# A minibinder interface on a Sphingobacteriaceae DUF4325 protein

The starting design is a 93-residue helical minibinder that rests three of its helices against a DUF4325 domain-containing protein from Sphingobacteriaceae.

Target sequence: MQEQTIIKVNLSDGDKLSLYKELVQNLDKITALLVGYHFKSRGRVINVSVIESSVEFIKPLMATFMVQYTIGQFNACADVDFTEAATMEMLVDINLEKAEAVITGEYIPEREPDEF

Starting design: HLNNFQLYQKYSGIFNSILDFMQDFMENRETMSVEEGRRIFLELVGKYNPKAAERFFDKFIEIYEEYENGKIEFHQFMDRSIEAIYEFFRALQ

Backbone model:
Amino acid sequence: MQEQTIIKVNLSDGDKLSLYKELVQNLDKITALLVGYHFKSRGRVINVSVIESSVEFIKPLMATFMVQYTIGQFNACADVDFTEAATMEMLVDINLEKAEAVITGEYIPEREPDEF
Amino acid sequence: HLNNFQLYQKYSGIFNSILDFMQDFMENRETMSVEEGRRIFLELVGKYNPKAAERFFDKFIEIYEEYENGKIEFHQFMDRSIEAIYEFFRALQ
Repeated sequence: MQEQTIIKVNLSDGDKLSLYKELVQNLDKITALLVGYHFKSRGRVINVSVIESSVEFIKPLMATFMVQYTIGQFNACADVDFTEAATMEMLVDINLEKAEAVITGEYIPEREPDEF
Repeated sequence: HLNNFQLYQKYSGIFNSILDFMQDFMENRETMSVEEGRRIFLELVGKYNPKAAERFFDKFIEIYEEYENGKIEFHQFMDRSIEAIYEFFRALQ
């Protein structure tokens, strides 16, 4: 499973701070992306933030960053609730002509079938 | 005037309850009618604003039917459903 979303960005140059600010302004879209990743497993996403120091350009219009968040899960048959800290590395592909960026999450492989 | 991310943070418990409902409805669709789903949803959140809850449910069913008919991809289904949740939250202010 690998998901992506499109955000609007206003970038005049490719510096890390400018990109970080645009990512923070689009935390709702980043959160929706993460919610999609954990929807089928019933993982509930909370406390989403971008790790500022993780923003790194690997090409002039392409960067990576780390998002940190918490996954909450509730067992319907038990009274036990639990939370788990999580991170995901994301790729940002910037299109200056369209004033857009495509954010792509990690590839999460399907689980192998269980033994008997 | 809260933006979407601020609404998500303020109403995170309700947000997650709506996600749980959406998945329960989708997983049980073959045995649960739309009207049964509506009744369950209104019991879940109707107390906050029953008219806004009805508007969300109607929109969710429309989005879900587009997804089930292959007209939209899963990420589009999630994006549009989540925007409908934000609309519901704005009606709670």

On binder helix 1, Asn4 and Phe5 meet target Asp28. Helices 2 and 5 gather nonpolar side chains around target Val35, Gly36 and Phe39, while acidic residues on helix 2 pair with target Arg42 and Arg44.

All structures and binding outcomes here are computed predictions, with nothing measured. Each variant is built on and compared with the working design, the best one up to that point.

## Helices 1 and 2 and the end of helix 5

With aspartate in place of Asn4 and arginine in place of Asn16, the binder is predicted to bind much more weakly. Asn4 lies against target Asp28 and hydrogen-bonds to it, whereas aspartate makes no lasting contact, plausibly because the carboxylates repel. Position 16 trades packing against target Arg44 for a hydrogen bond to the target's Val45 backbone. The whole binder also shifts, and neither mutation can be blamed alone.

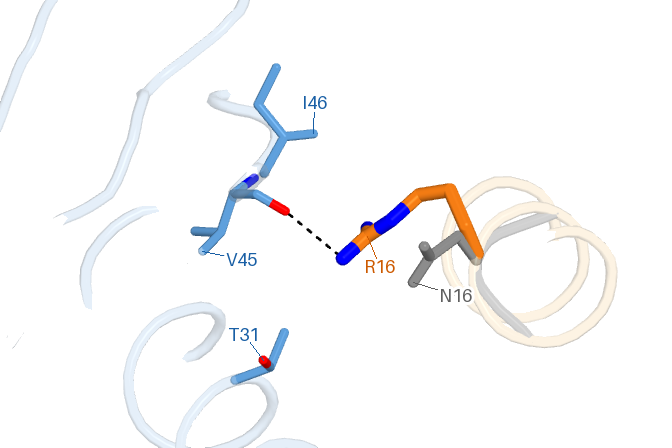
Arginine (orange) in place of Asn16 (gray, from the old binder laid onto the new pose), with target Thr31, Val45 and Ile46 in blue. The close-ups each come from a single predicted structure, whose polar contacts are dashed; the description keeps to bonds found in a majority of the models.

Aspartate in place of Asn16, together with glutamine in place of Met22, decreases predicted affinity. Position 16 still rests on target Arg44, but Gln22 only grazes target Phe39, where methionine packs against the ring. A polar amide may be a poorer partner for that aromatic surface.

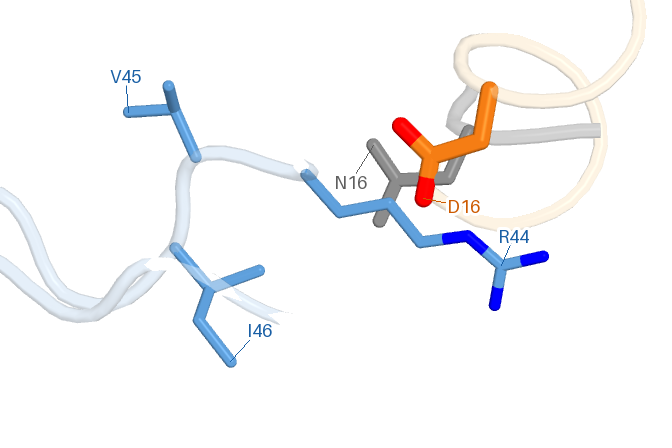
Aspartate in place of Asn16, with target Arg44, Val45 and Ile46.

The variant with glutamine in place of Tyr8 and valine in place of Ile82 scores above the starting design and becomes the working design. Tyr8 packs against target Thr31 and hydrogen-bonds to the target's Val45 backbone, while glutamine hardly reaches either. Val82 keeps isoleucine's contact with target Ala32 but loses Val35. Binder His75 newly meets target Gln4, yet the thinner contacts at the mutated sites do not explain the gain.

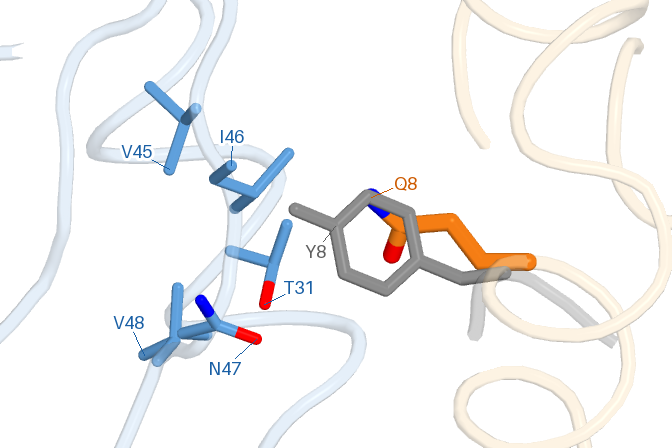
Glutamine in place of Tyr8, with target Thr31 and Val45 through Val48.

With glutamine in place of Arg90, predicted binding is stronger, and the mutation is kept. It removes a positive charge from helix 5, but neither side chain touches the target consistently, so the contacts offer no reason.

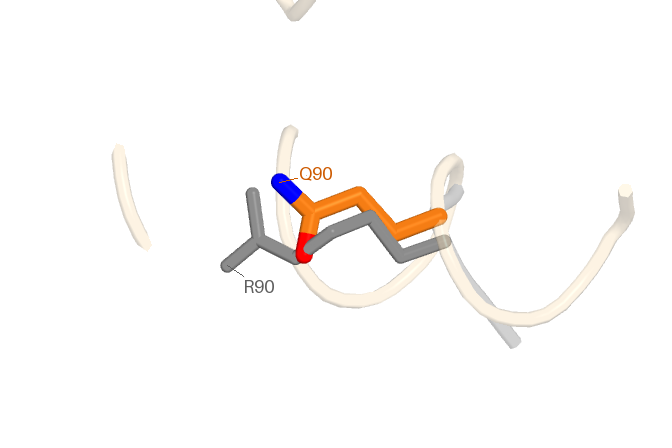
Glutamine in place of Arg90, with no target residue near enough to draw.

Alanine in place of Asn4 sharply decreases predicted affinity. Alanine still touches target Asp28, but its methyl group cannot donate the hydrogen bond that the amide does. As the only mutation here, it suggests that mere contact is insufficient at this position.

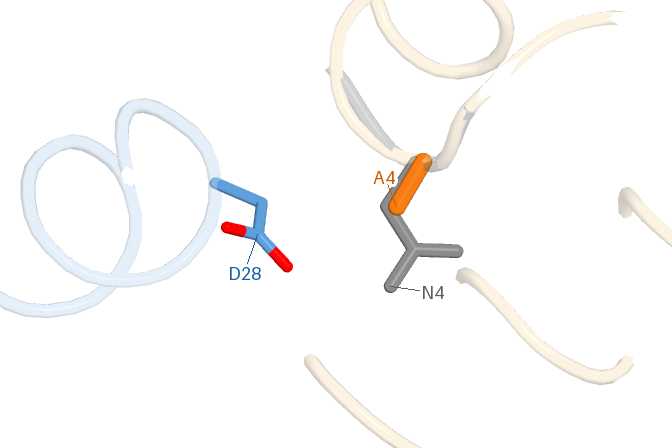
Alanine in place of Asn4, with target Asp28.

With methionine in place of Gln23 and leucine in place of Phe89, the binder is predicted to bind more tightly, and both join the working design. Met23 gives up glutamine's hydrogen bonds to target Arg42 and the backbone of target Phe39 and Lys40, while still lying against these residues. A flexible nonpolar chain may suit the ring and the aliphatic stems of lysine and arginine. Elsewhere, binder Gln8 gains a hydrogen bond to the target's Val45 backbone, and Val82 reaches target Val35. Position 89 has no stable contact before or after, though it could contribute indirectly.

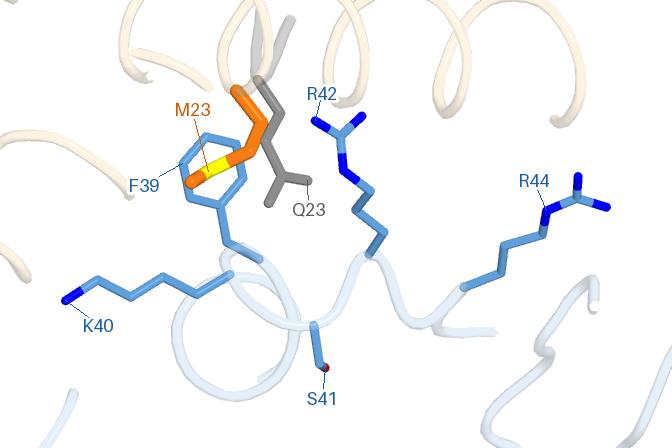
Methionine in place of Gln23, with target Phe39, Lys40, Arg42 and Arg44.

## The contact face of helix 5

Lysine in place of both His75 and Tyr86 makes predicted binding far weaker. Lys75 retains histidine's contacts with target Glu3 and Gln4 and adds a hydrogen bond to the Gln4 backbone. Lys86 exchanges tyrosine's hydrogen bond to the target's Asp28 backbone for a salt bridge with that residue. These look like reasonable pairings, but binder Asn4 and Gln8 lose their hydrogen bonds, which may outweigh them.

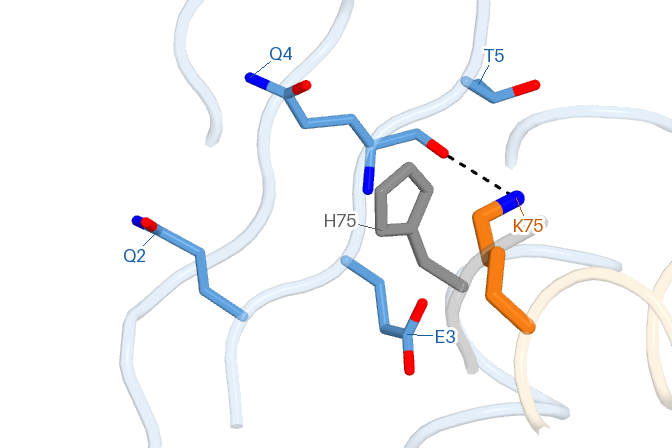
Lysine in place of His75, with target Gln2 through Thr5.

Alanine in place of Asp79 scores below the working design. Aspartate hydrogen-bonds to target Thr5 and forms a salt bridge with target Lys29, linking a strand and a helix. Alanine holds on to neither, which probably accounts for the drop.

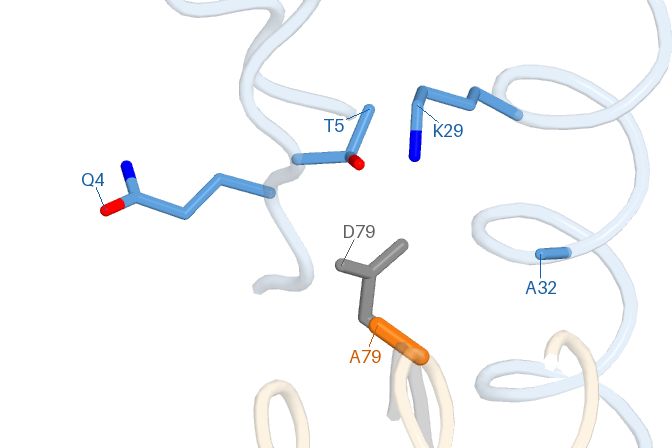
Alanine in place of Asp79, with target Gln4, Thr5, Lys29 and Ala32.

With tyrosine in place of Phe74 and tryptophan in place of Met78, predicted affinity decreases greatly. Tyr74 leaves target Phe39 and Lys40 for Met1, Gly36 and Phe116, hydrogen-bonding to the Gly36 backbone. Trp78 adds target Val35 to methionine's contacts with Gly36 and Phe39. Binder Leu19 also loses target Phe39, so the larger rings may disturb the fit around that residue despite their wider reach.

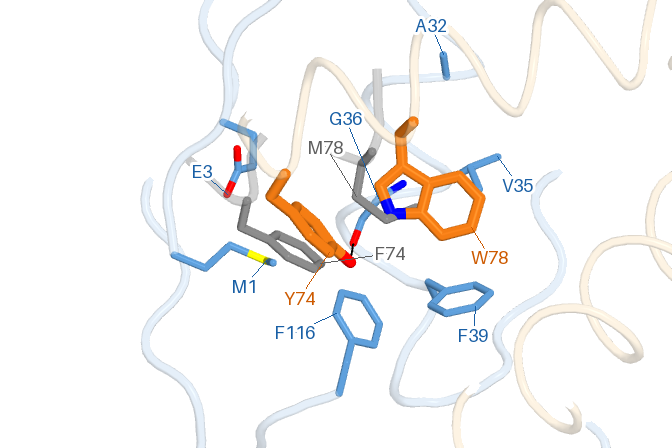
Tyrosine in place of Phe74 and tryptophan in place of Met78, with target residues including Glu3, Val35, Gly36 and Phe39.

## Along the target helix, from Asp28 to the Arg42 loop

The variant with histidine in place of Asn4 and glutamine in place of Asp20 is far inferior by the score. Histidine preserves the packing and hydrogen bond with target Asp28. Asp20, which in the working design forms a salt bridge with target Arg42, gives way to a neutral side chain that touches and hydrogen-bonds to it. The lost charge could be responsible, as could a poorer fit of the histidine ring.

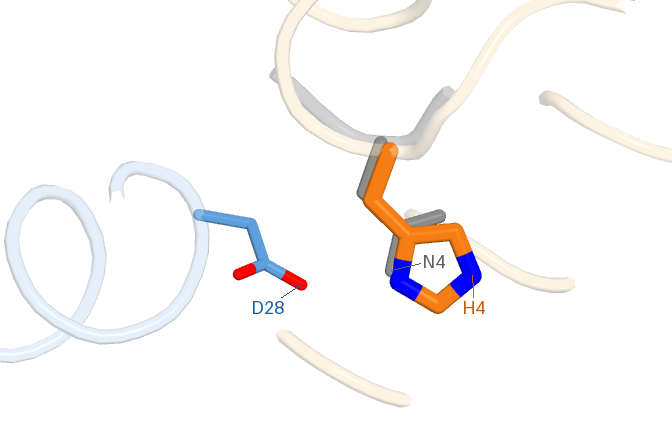
Histidine in place of Asn4, with target Asp28.

With glycine in place of Met78 and isoleucine in place of Val82, predicted binding is much weaker. Glycine loses methionine's packing against target Gly36 and Phe39, and it also tends to destabilize helices. Ile82, the starting residue, touches target Ala32 but lacks valine's contact with Val35. The gap at position 78 is a likely cause, although the mutations are not separated.

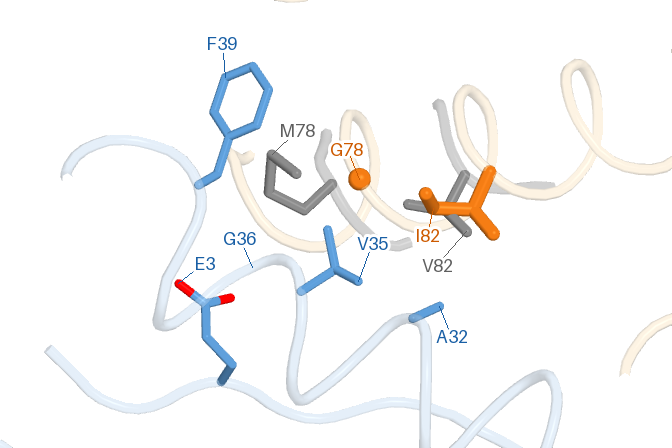
Glycine in place of Met78 and isoleucine in place of Val82, with target Glu3, Ala32, Val35, Gly36 and Phe39.

Threonine in place of Asp20, combined with tryptophan in place of Tyr86, decreases predicted affinity. The uncharged threonine only brushes target Arg42, so the salt bridge is gone. Tryptophan spreads over target Asp28, Lys29 and Ala32 but lacks tyrosine's hydrogen bond to the Asp28 backbone. Broader coverage apparently fails to make up for the lost polar contacts.

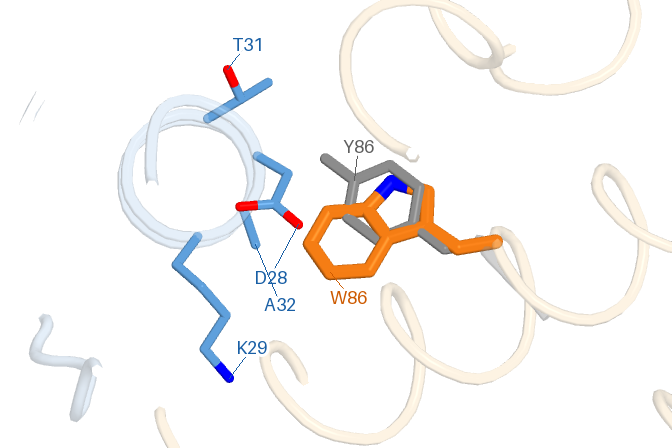
Tryptophan in place of Tyr86, with target Asp28, Lys29, Thr31 and Ala32.

A variant carrying tyrosine in place of Phe5 and lysine in place of Tyr86 is predicted to bind more weakly. Tyr5 stays on target Leu27 and Asp28, and swaps packing against target Val48 for a hydrogen bond to its backbone. Lys86 forms a salt bridge with target Asp28 but gives up tyrosine's packing and backbone bond. Binder Glu83 gains a salt bridge with target Lys29, while Gln8 loses its bond to target Val45 and Val82 leaves target Val35. The new charge pairs seem not to repay these losses.

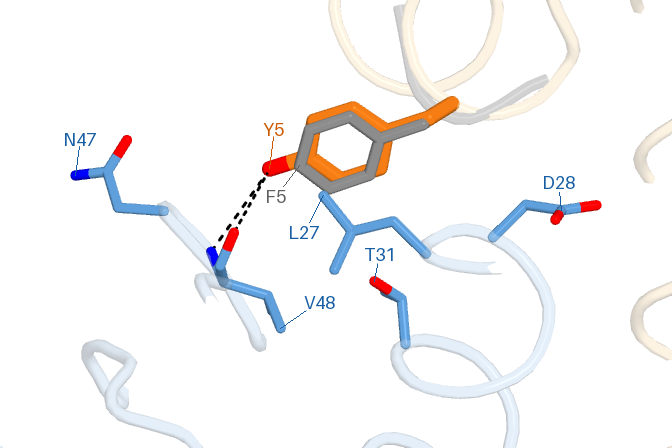
Tyrosine in place of Phe5, with target Leu27, Asp28, Thr31, Asn47 and Val48.

## The Phe39 patch and the charged edges

With asparagine in place of Phe74 and lysine in place of Tyr86, the binder scores far below the working design. Asn74 hydrogen-bonds to target Glu3 but abandons the ring's packing against target Phe39 and Lys40. Lys86 again pairs with target Asp28. The drop exceeds that seen when Lys86 accompanies Tyr5, which points to a cost for losing the ring at position 74.

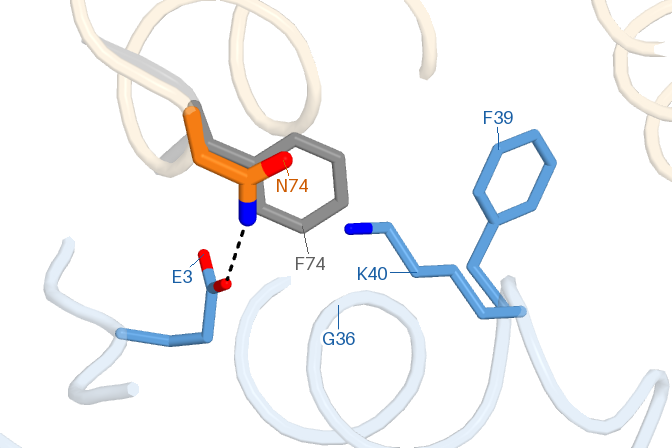
Asparagine in place of Phe74, with target Glu3, Gly36, Phe39 and Lys40.

Glutamine in place of Asp24 and glutamate in place of Asp79 together weaken predicted binding. Glu79 preserves aspartate's links to target Thr5 and Lys29. Gln24 loses the salt bridge and scarcely meets target Arg42, and binder Asp20 loses its bridge to that arginine too. This suggests a cost at Arg42, though the longer glutamate may also contribute.

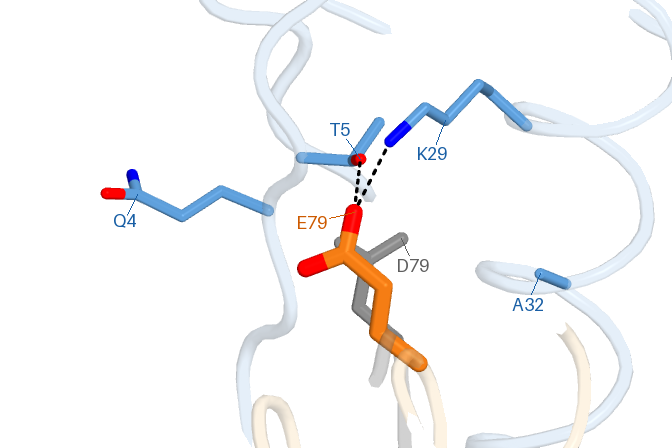
Glutamate in place of Asp79, with target Gln4, Thr5, Lys29 and Ala32.

With isoleucine in place of both Leu19 and Phe74, predicted affinity decreases steeply. Ile19 keeps leucine's contacts with target Val35 and Phe39. Ile74 loses target Phe39 and Lys40 and only skims Glu3. Position 74 therefore seems to need the reach or flat shape of a ring as well as nonpolar character, although a cost from Ile19 cannot be excluded.

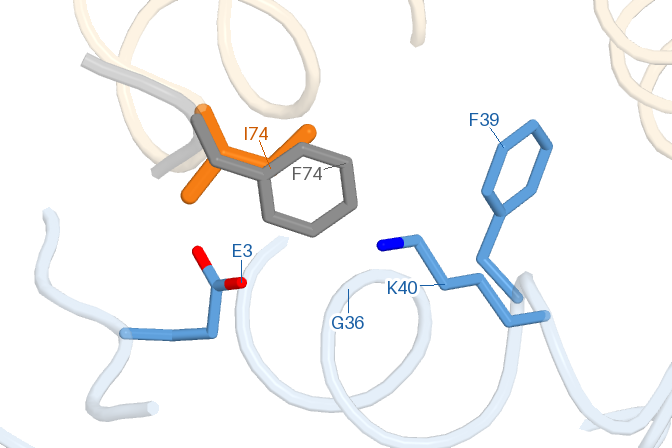
Isoleucine in place of Phe74, with target Glu3, Gly36, Phe39 and Lys40.

## The whole interface

The best design overall carries glutamine in place of Tyr8, methionine in place of Gln23, valine in place of Ile82, leucine in place of Phe89 and glutamine in place of Arg90. It is predicted to bind far more tightly than the starting design, and its interface is modelled with confidence.

Final design: HLNNFQLQQKYSGIFNSILDFMMDFMENRETMSVEEGRRIFLELVGKYNPKAAERFFDKFIEIYEEYENGKIEFHQFMDRSVEAIYEFLQALQ

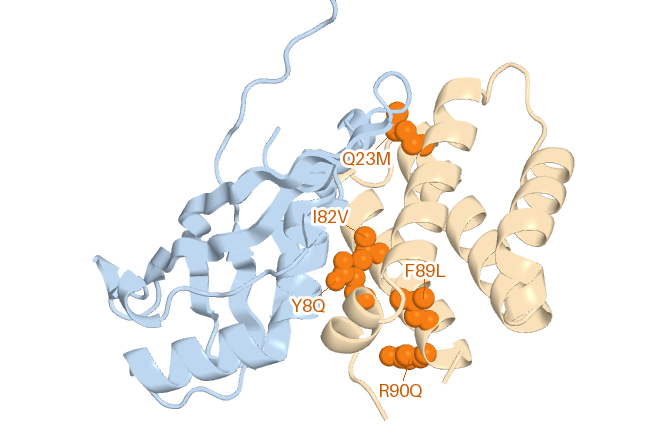
The final complex, with the target pale blue, the binder pale orange and side chains that differ from the start as orange spheres.

The predictions favor a nonpolar cluster around target Val35, Gly36 and Phe39, supplied by binder Phe15, Leu19, Met22, Met23, Met26, Phe74, Met78 and Val82. Phenylalanine at 74 and methionine at 78 appear best left alone, although their replacements all come with a second mutation. Support for Gln8, Met23, Val82 and Leu89 likewise rests on paired mutations, while Gln90 helps by itself without a steady contact.

Around that cluster, the predictions favor specific polar partners: the amide of Asn4 and the phenol of Tyr86 at target Asp28, the carboxylate of Asp79 at target Thr5 and Lys29, and acidic side chains at binder positions 20, 24 and 27 facing target Arg42. The evidence is most direct for Asn4 and Asp79. Predicted binding is weaker in variants that neutralize Asp20, Asp24 or Asp79, replace Asn4 or Tyr86, or shrink or enlarge positions 74 and 78, even when they gain a hydrogen bond or salt bridge along the way.